Engineer: The target is a bacterial HTH hxlR-type domain-containing protein: MLNANCPSREILKRITSRWGVLVLIALSNETLRFSALRRKIGGVSEKMLAQTLQNLEEDGFIERIAYPVVPPHVEYKLTPLGKEAQEQVEGLALWLEENLHRIMEKRQQRAAS

The starting antibody Fv, with each chain numbered sequentially, is: VH: QVQLQESGPGLVKPSETLSLTCTVSGFMHILATWHWVRQAPGKGLEWLGVIYYGGGTDYNTPFTSRLTISVDTSKNQFSLKLSSVTAADTAVYYCAREFFGTIDHWGQGTLVTVSS VL: EIVLTQSPDFQSVTPKEKVTITCRASQSIDDGLHWYQQKPDQSPKLLIKHITKLVSGIPSRFSGSGSGTDFTLTINSLEAEDAATYYCQQSLRLPRTFGQGTKLEIK

Analyst: All structures and changes in binding here are computed predictions, not measurements.

Engineer: How does heavy F99I+F100L fare against the starting baseline?

Analyst: About equally, by prediction, so the baseline stays. In CDR-H3, heavy I99 loses the phenylalanine's contact with target L94, while heavy L100 keeps target E90 but gives up I25 and A93. Heavy R97 also loses its salt bridge to target E97. The contacts don't explain why this costs so little.

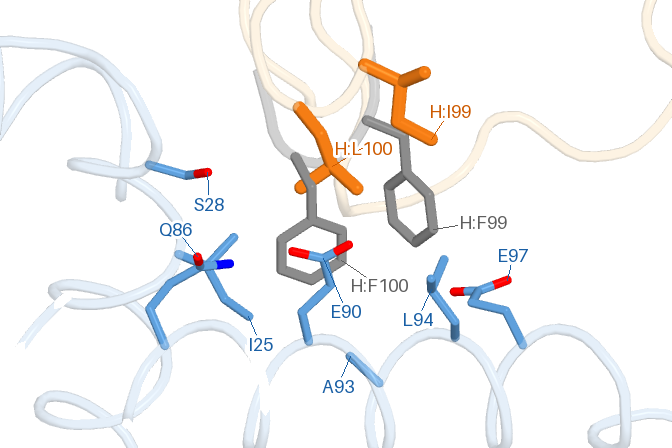
Heavy F99I+F100L near target I25, E90, A93 and L94, with old side chains gray, new ones orange and target residues blue. Each close-up shows one of several predicted models, with close polar atoms joined by dashes; the discussion ignores those that don't recur across predictions.

Engineer: Does light R93S+L94P impair binding?

Analyst: No, predicted binding is left intact, and the baseline stands. In CDR-L3, light R93 hydrogen-bonds to target Y67 and pairs with E75, whereas the short serine only grazes target T31. Light position 94 stays peripheral. New packing of heavy Y53 against target I25, K40 and I41 may compensate.

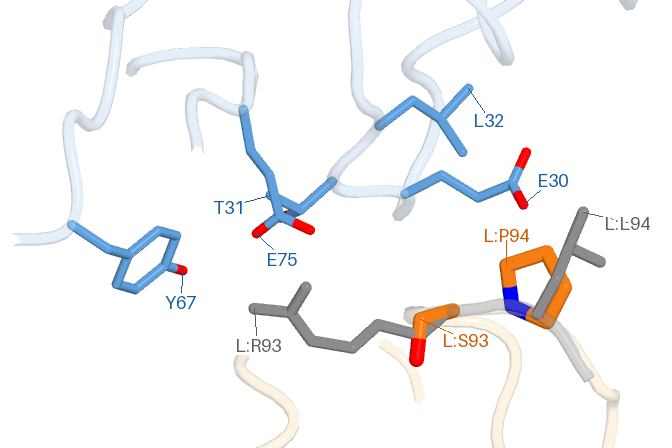
Light R93S+L94P beside target E30, T31, Y67 and E75.

Engineer: Does heavy G101R + light D30N make a weaker binder?

Analyst: Yes, it is predicted to be far weaker and is dropped. In the baseline, heavy G101 in CDR-H3 brushes target S28, and light D30 in CDR-L1 forms a salt bridge with target K77. The variant cannot be placed reliably on the target. Arginine may not fit where glycine sits, but the lost negative charge could also matter.

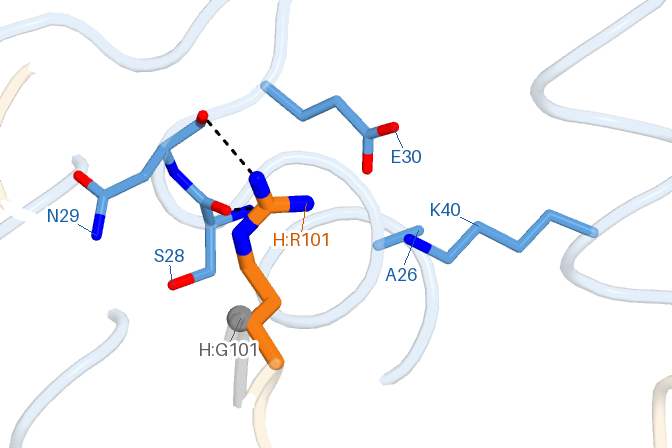
Heavy G101R with target S28, N29 and E30.

Engineer: If built, would heavy L31F+D58E beat the baseline?

Analyst: Most likely, yes, and it becomes the baseline. In CDR-H1, heavy F31 keeps leucine's contact with target I25 and also reaches A93, plausibly covering more of this nonpolar helical surface. In CDR-H2, heavy E58 preserves the salt bridge to target R39. Heavy F100 gains a backbone hydrogen bond to target N29. Neither mutation can take sole credit.

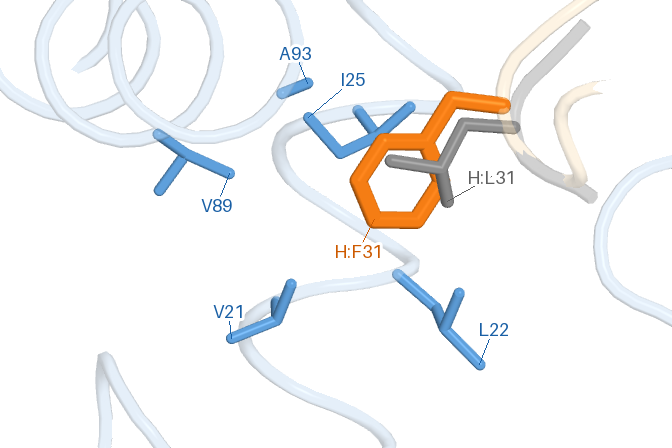
Heavy L31F among target L22, I25 and A93.

Engineer: How does heavy F100Q + light S91I compare with that baseline?

Analyst: It is predicted to fare about equally and is not kept. Heavy Q100 loses the contacts with target I25, A93 and N29, but hydrogen-bonds to E90 and lies against L94. Light I91 presses on target N29, which serine only skims. These gains and losses may cancel.

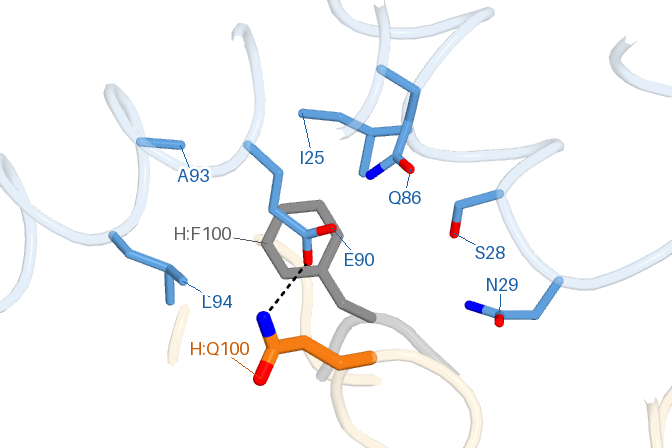
Heavy F100Q near target I25, E90, A93 and L94.

Engineer: Is binding impaired by heavy G56A + light G32S?

Analyst: No, modelled binding improves, and both mutations carry forward. In CDR-H2, heavy A56 rests against target R39, which glycine hardly reaches. In CDR-L1, light S32 hydrogen-bonds to the backbone of target N29, where glycine has no stable contact. Light K49 also gains a salt bridge to target E90. Both small side chains may fill gaps without crowding.

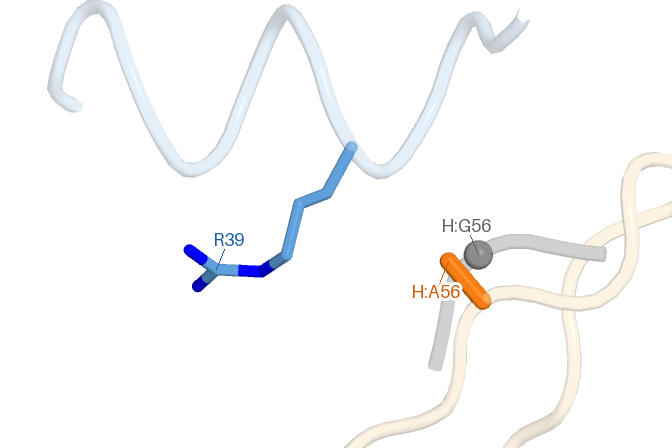
Heavy G56A beside target R39.

Engineer: Is heavy F99Y + light R93L a weaker binder?

Analyst: Yes, weaker in prediction, so the baseline holds. Heavy Y99 keeps target L94 and trades contact with A93 for a hydrogen bond to E97. Light L93 leans on target T31 but cannot make arginine's polar bonds to Y67 and E75. Heavy F100 also loses target N29, Q86 and V89. The cause is unclear, since the earlier light S93 variant loses the same polar bonds without penalty.

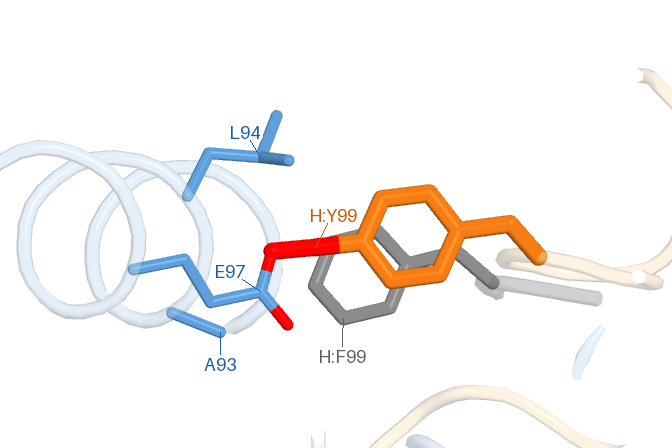
Heavy F99Y with target A93, L94 and E97.

Engineer: Would heavy F99L + light L92N outperform the baseline?

Analyst: Probably not; they are expected to be even, so nothing changes. Heavy L99 gives up the ring's packing on target A93 and L94, while heavy F100 picks up that leucine. Light N92 loses packing against target E30 but retains the hydrogen bond with T31. That bond joins two backbones, so it need not depend on a particular side chain.

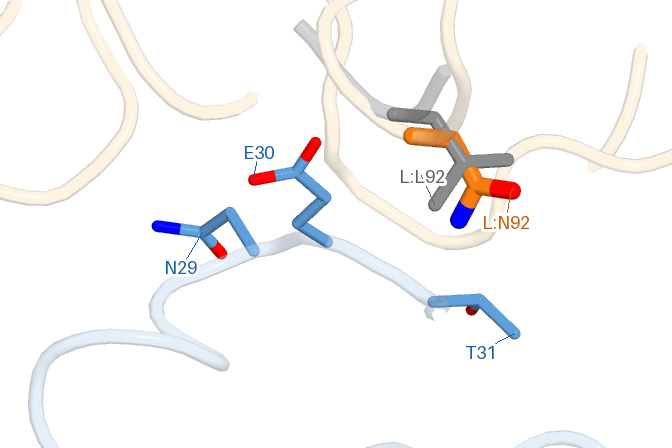
Light L92N beside target N29, E30 and T31.

Engineer: How does heavy H29S+F99L fare?

Analyst: About equally in the predictions, and the baseline stays. Heavy H29 in CDR-H1 only skims target A93, L96 and E97, and the serine makes no lasting contact. Heavy L99 again sits loosely by target L94 and E97. Both leucine rounds suggest that a ring at heavy 99 is dispensable.

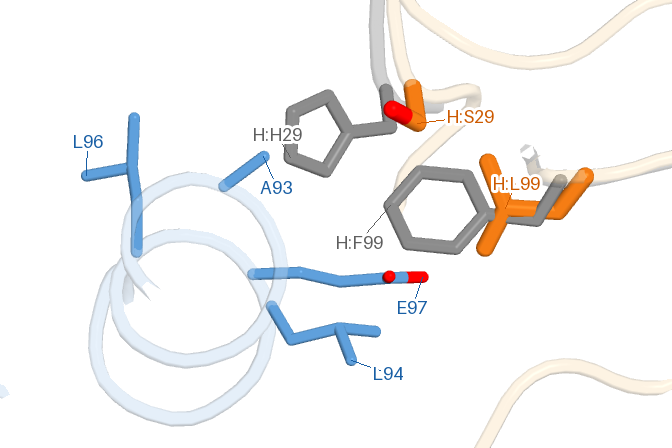
Heavy H29S+F99L near target A93, L94, L96 and E97.

Engineer: Does heavy F100H+G101Q impair binding?

Analyst: Yes, predicted binding is severely impaired, and the pair is dropped. Baseline heavy F100 nestles among target I25, Q86, V89, E90 and A93, with heavy G101 close to target S28 and N29. The variant has no trustworthy bound structure. Both rounds replacing this glycine fare very badly, suggesting a need for its small size or flexibility, though neither changes it alone.

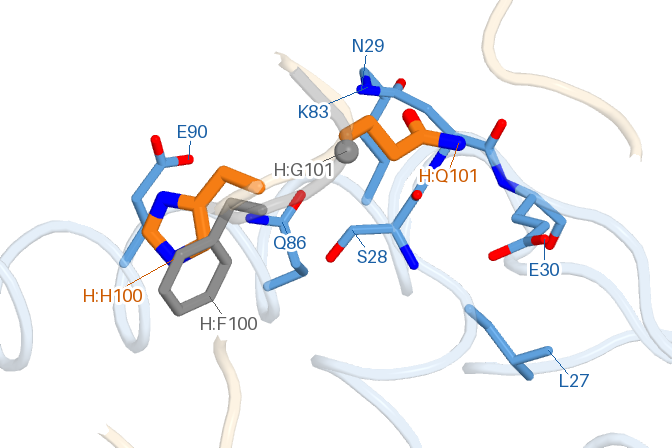
Heavy F100H+G101Q laid onto the earlier design's pose, near target S28, N29, Q86 and E90.

Engineer: Does heavy T33S+T102V weaken the binder?

Analyst: It is computed to be no weaker, just equivalent, and is not adopted. Heavy S33 loses threonine's faint contact with target K40, and heavy 102 has no steady partner either way. The salt bridge from light K49 to target E90 disappears, which suggests it contributes little.

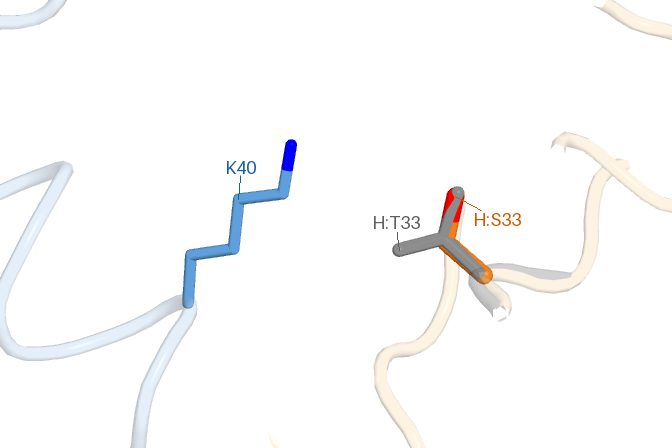
Heavy T33S beside target K40.

Engineer: Assuming heavy H29S+F99R were built, would it beat the baseline?

Analyst: Most likely, yes, and it becomes the baseline. Heavy R99 exchanges packing on target A93 and L94 for a salt bridge to E97, taking over that role from heavy R97. Heavy S29 now hydrogen-bonds to the same glutamate, which histidine only brushes. Since heavy H29S+F99L merely ties, arginine makes the difference, probably through its charge, though it may need the serine alongside.

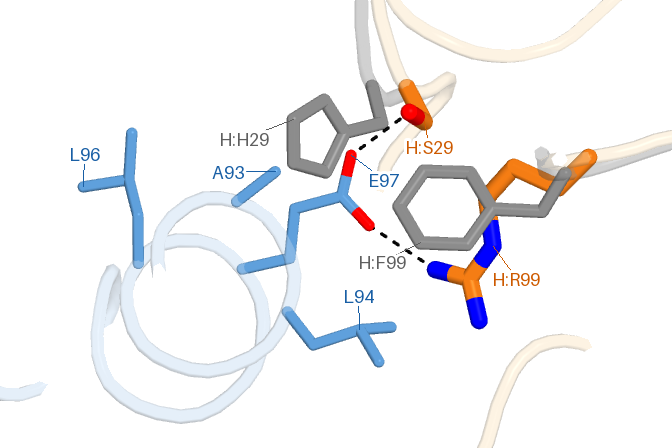
Heavy H29S+F99R with target A93, L94, L96 and E97.

Engineer: How does heavy F31L+F100L fare against this baseline?

Analyst: It is predicted to fare worse, so both phenylalanines stay. Heavy L31 keeps target I25 and A93 but loses L22 and E97. Heavy L100 keeps target E90 and L94 but loses I25 and A93. Heavy F100L is tolerated in the first round's pair, so suspicion falls on heavy 31, or on thinning the shared nonpolar patch from both sides.

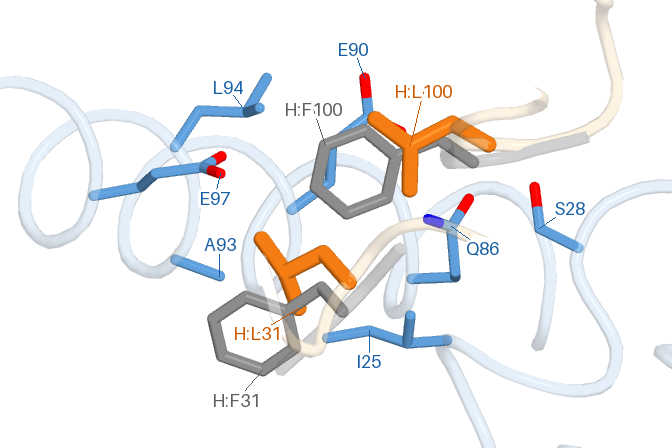
Heavy F31L+F100L near target I25, E90, A93, L94 and E97.

Engineer: Does binding suffer with heavy E58D+R99L?

Analyst: Yes, computed binding is impaired, and the baseline stands. Heavy D58 still pairs with target R39, but heavy L99 loses the salt bridge to target E97 and finds no stable substitute. Light K53 also parts from target E87. Losing arginine is the likelier cause, although the shorter acid may contribute.

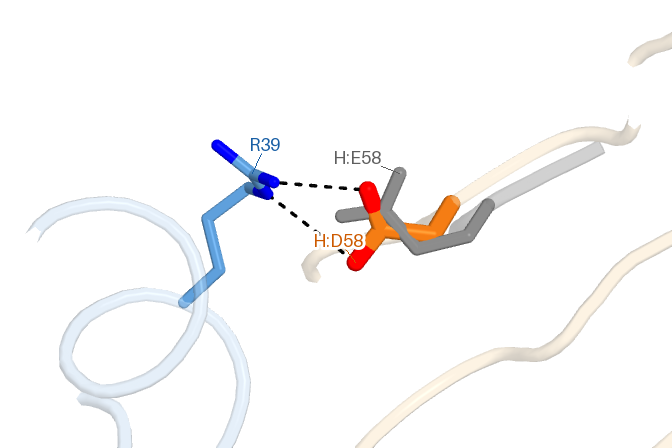
Heavy E58D beside target R39.

Engineer: Does light D31Y+S32T give a weaker binder?

Analyst: Yes, it is expected to be weaker and is set aside. Light Y31 replaces a salt bridge to target K83 with packing and a hydrogen bond. Light T32 touches target N29 without serine's bond to its backbone, and light L92 loses its backbone bond with target T31. Added bulk may disturb the fit along this target loop.

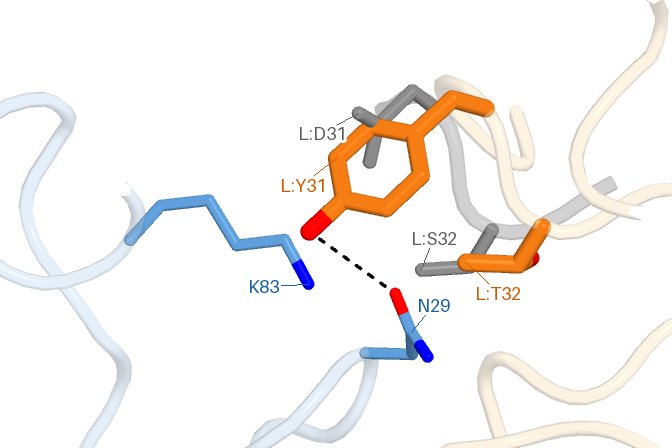
Light D31Y+S32T with target N29 and K83.

Engineer: Would light D30Y+R93K beat the baseline?

Analyst: Probably not; the prediction is a tie, so the baseline stays. Light K93 reproduces arginine's bonds to target Y67 and E75, as suits another long, positive side chain. Light Y30 lies against target K77 in place of the salt bridge, so that charge pair appears replaceable.

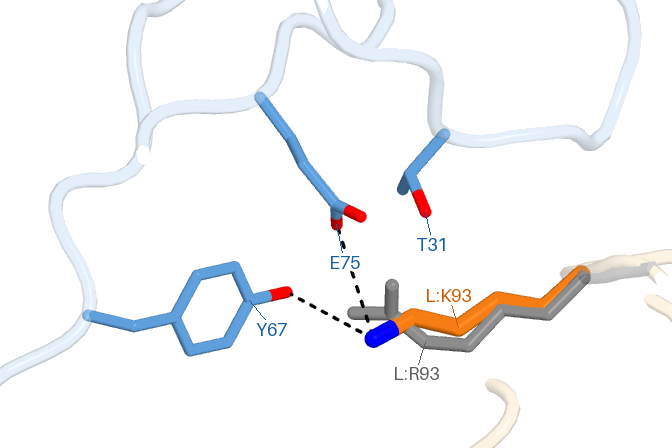
Light R93K near target T31, Y67 and E75.

Engineer: How does heavy I30Q + light S32F fare?

Analyst: Worse, by prediction, and it is not kept. Heavy Q30 packs against target L22, whereas isoleucine only grazes E97. Light F32 contacts target N29 and E30 but loses serine's hydrogen bond, and the backbone bond between light L92 and target T31 goes too. Both replacements of light S32 lose these same bonds, suggesting limited room, though each comes with another mutation.

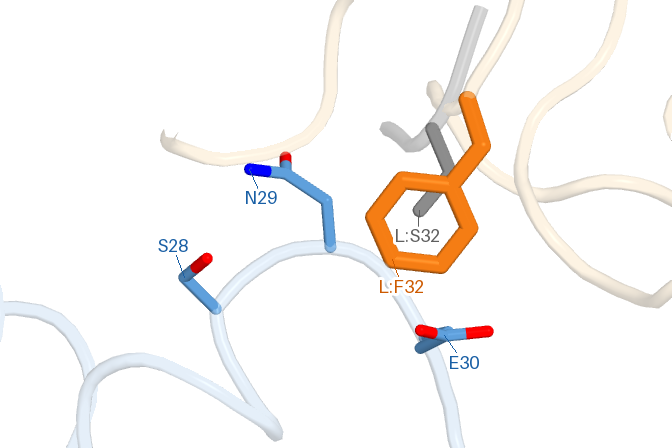
Light S32F beside target S28, N29 and E30.

Engineer: Does light L92Y+R93H impair binding?

Analyst: No, predicted binding is intact, and the baseline is unchanged. Light Y92 keeps the backbone bond with target T31 and shifts its packing there from E30. Light H93 loses target Y67 and replaces the E75 salt bridge with a hydrogen bond. A new bond from light S91 to the backbone of target N29 may help compensate.

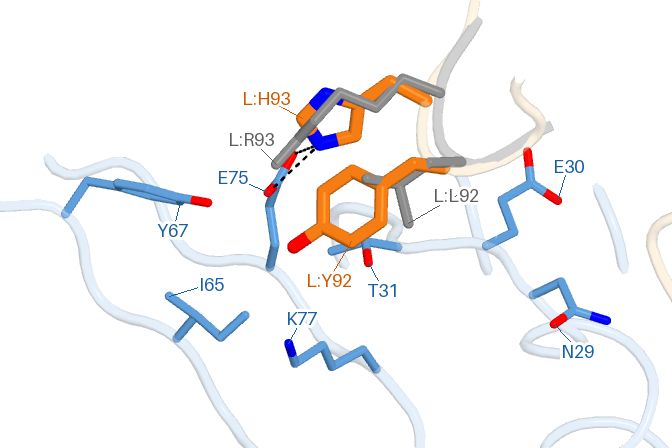
Light L92Y+R93H among target N29, E30, T31, Y67 and E75.

Engineer: Which design ranks highest overall?

Analyst: The one carrying heavy H29S+L31F+G56A+D58E+F99R and light G32S, which is predicted to bind far better than the start: VH: QVQLQESGPGLVKPSETLSLTCTVSGFMSIFATWHWVRQAPGKGLEWLGVIYYGGATEYNTPFTSRLTISVDTSKNQFSLKLSSVTAADTAVYYCARERFGTIDHWGQGTLVTVSS VL: EIVLTQSPDFQSVTPKEKVTITCRASQSIDDSLHWYQQKPDQSPKLLIKHITKLVSGIPSRFSGSGSGTDFTLTINSLEAEDAATYYCQQSLRLPRTFGQGTKLEIK

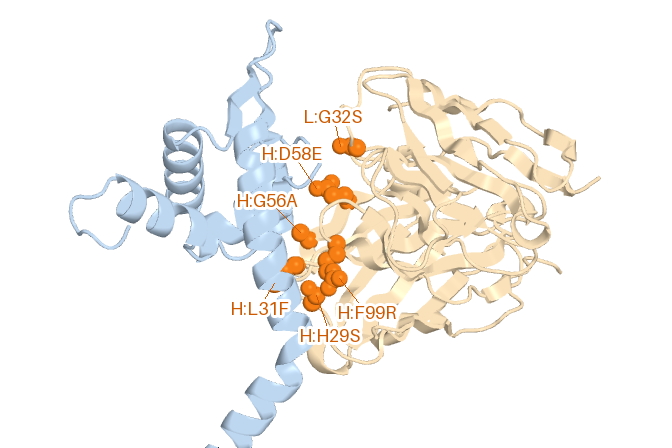
The whole final complex, with the target pale blue, the binder pale orange and side chains that differ from the start as orange spheres.

Engineer: What does this target want from a binder?

Analyst: On its helices, the predictions favor phenylalanine at heavy 31 over target L22, I25 and A93, supported by the more replaceable heavy F100. They favor arginine at heavy 99 facing target E97, with heavy S29 bonding alongside. Target R39 is met by a small side chain at heavy 56 and an acid at heavy 58. Along the target loop from N29 to T31, they favor serine at light 32 and an undisturbed backbone bond from light 92, with light D31 pairing with target K83 nearby.

Light 30, 92 and 93 accept several side chains. The predictions argue against bulk at heavy 101 or light 32, and against leucine in place of heavy F31 or R99. Because the mutations come in pairs, most of these single-position preferences remain inferences.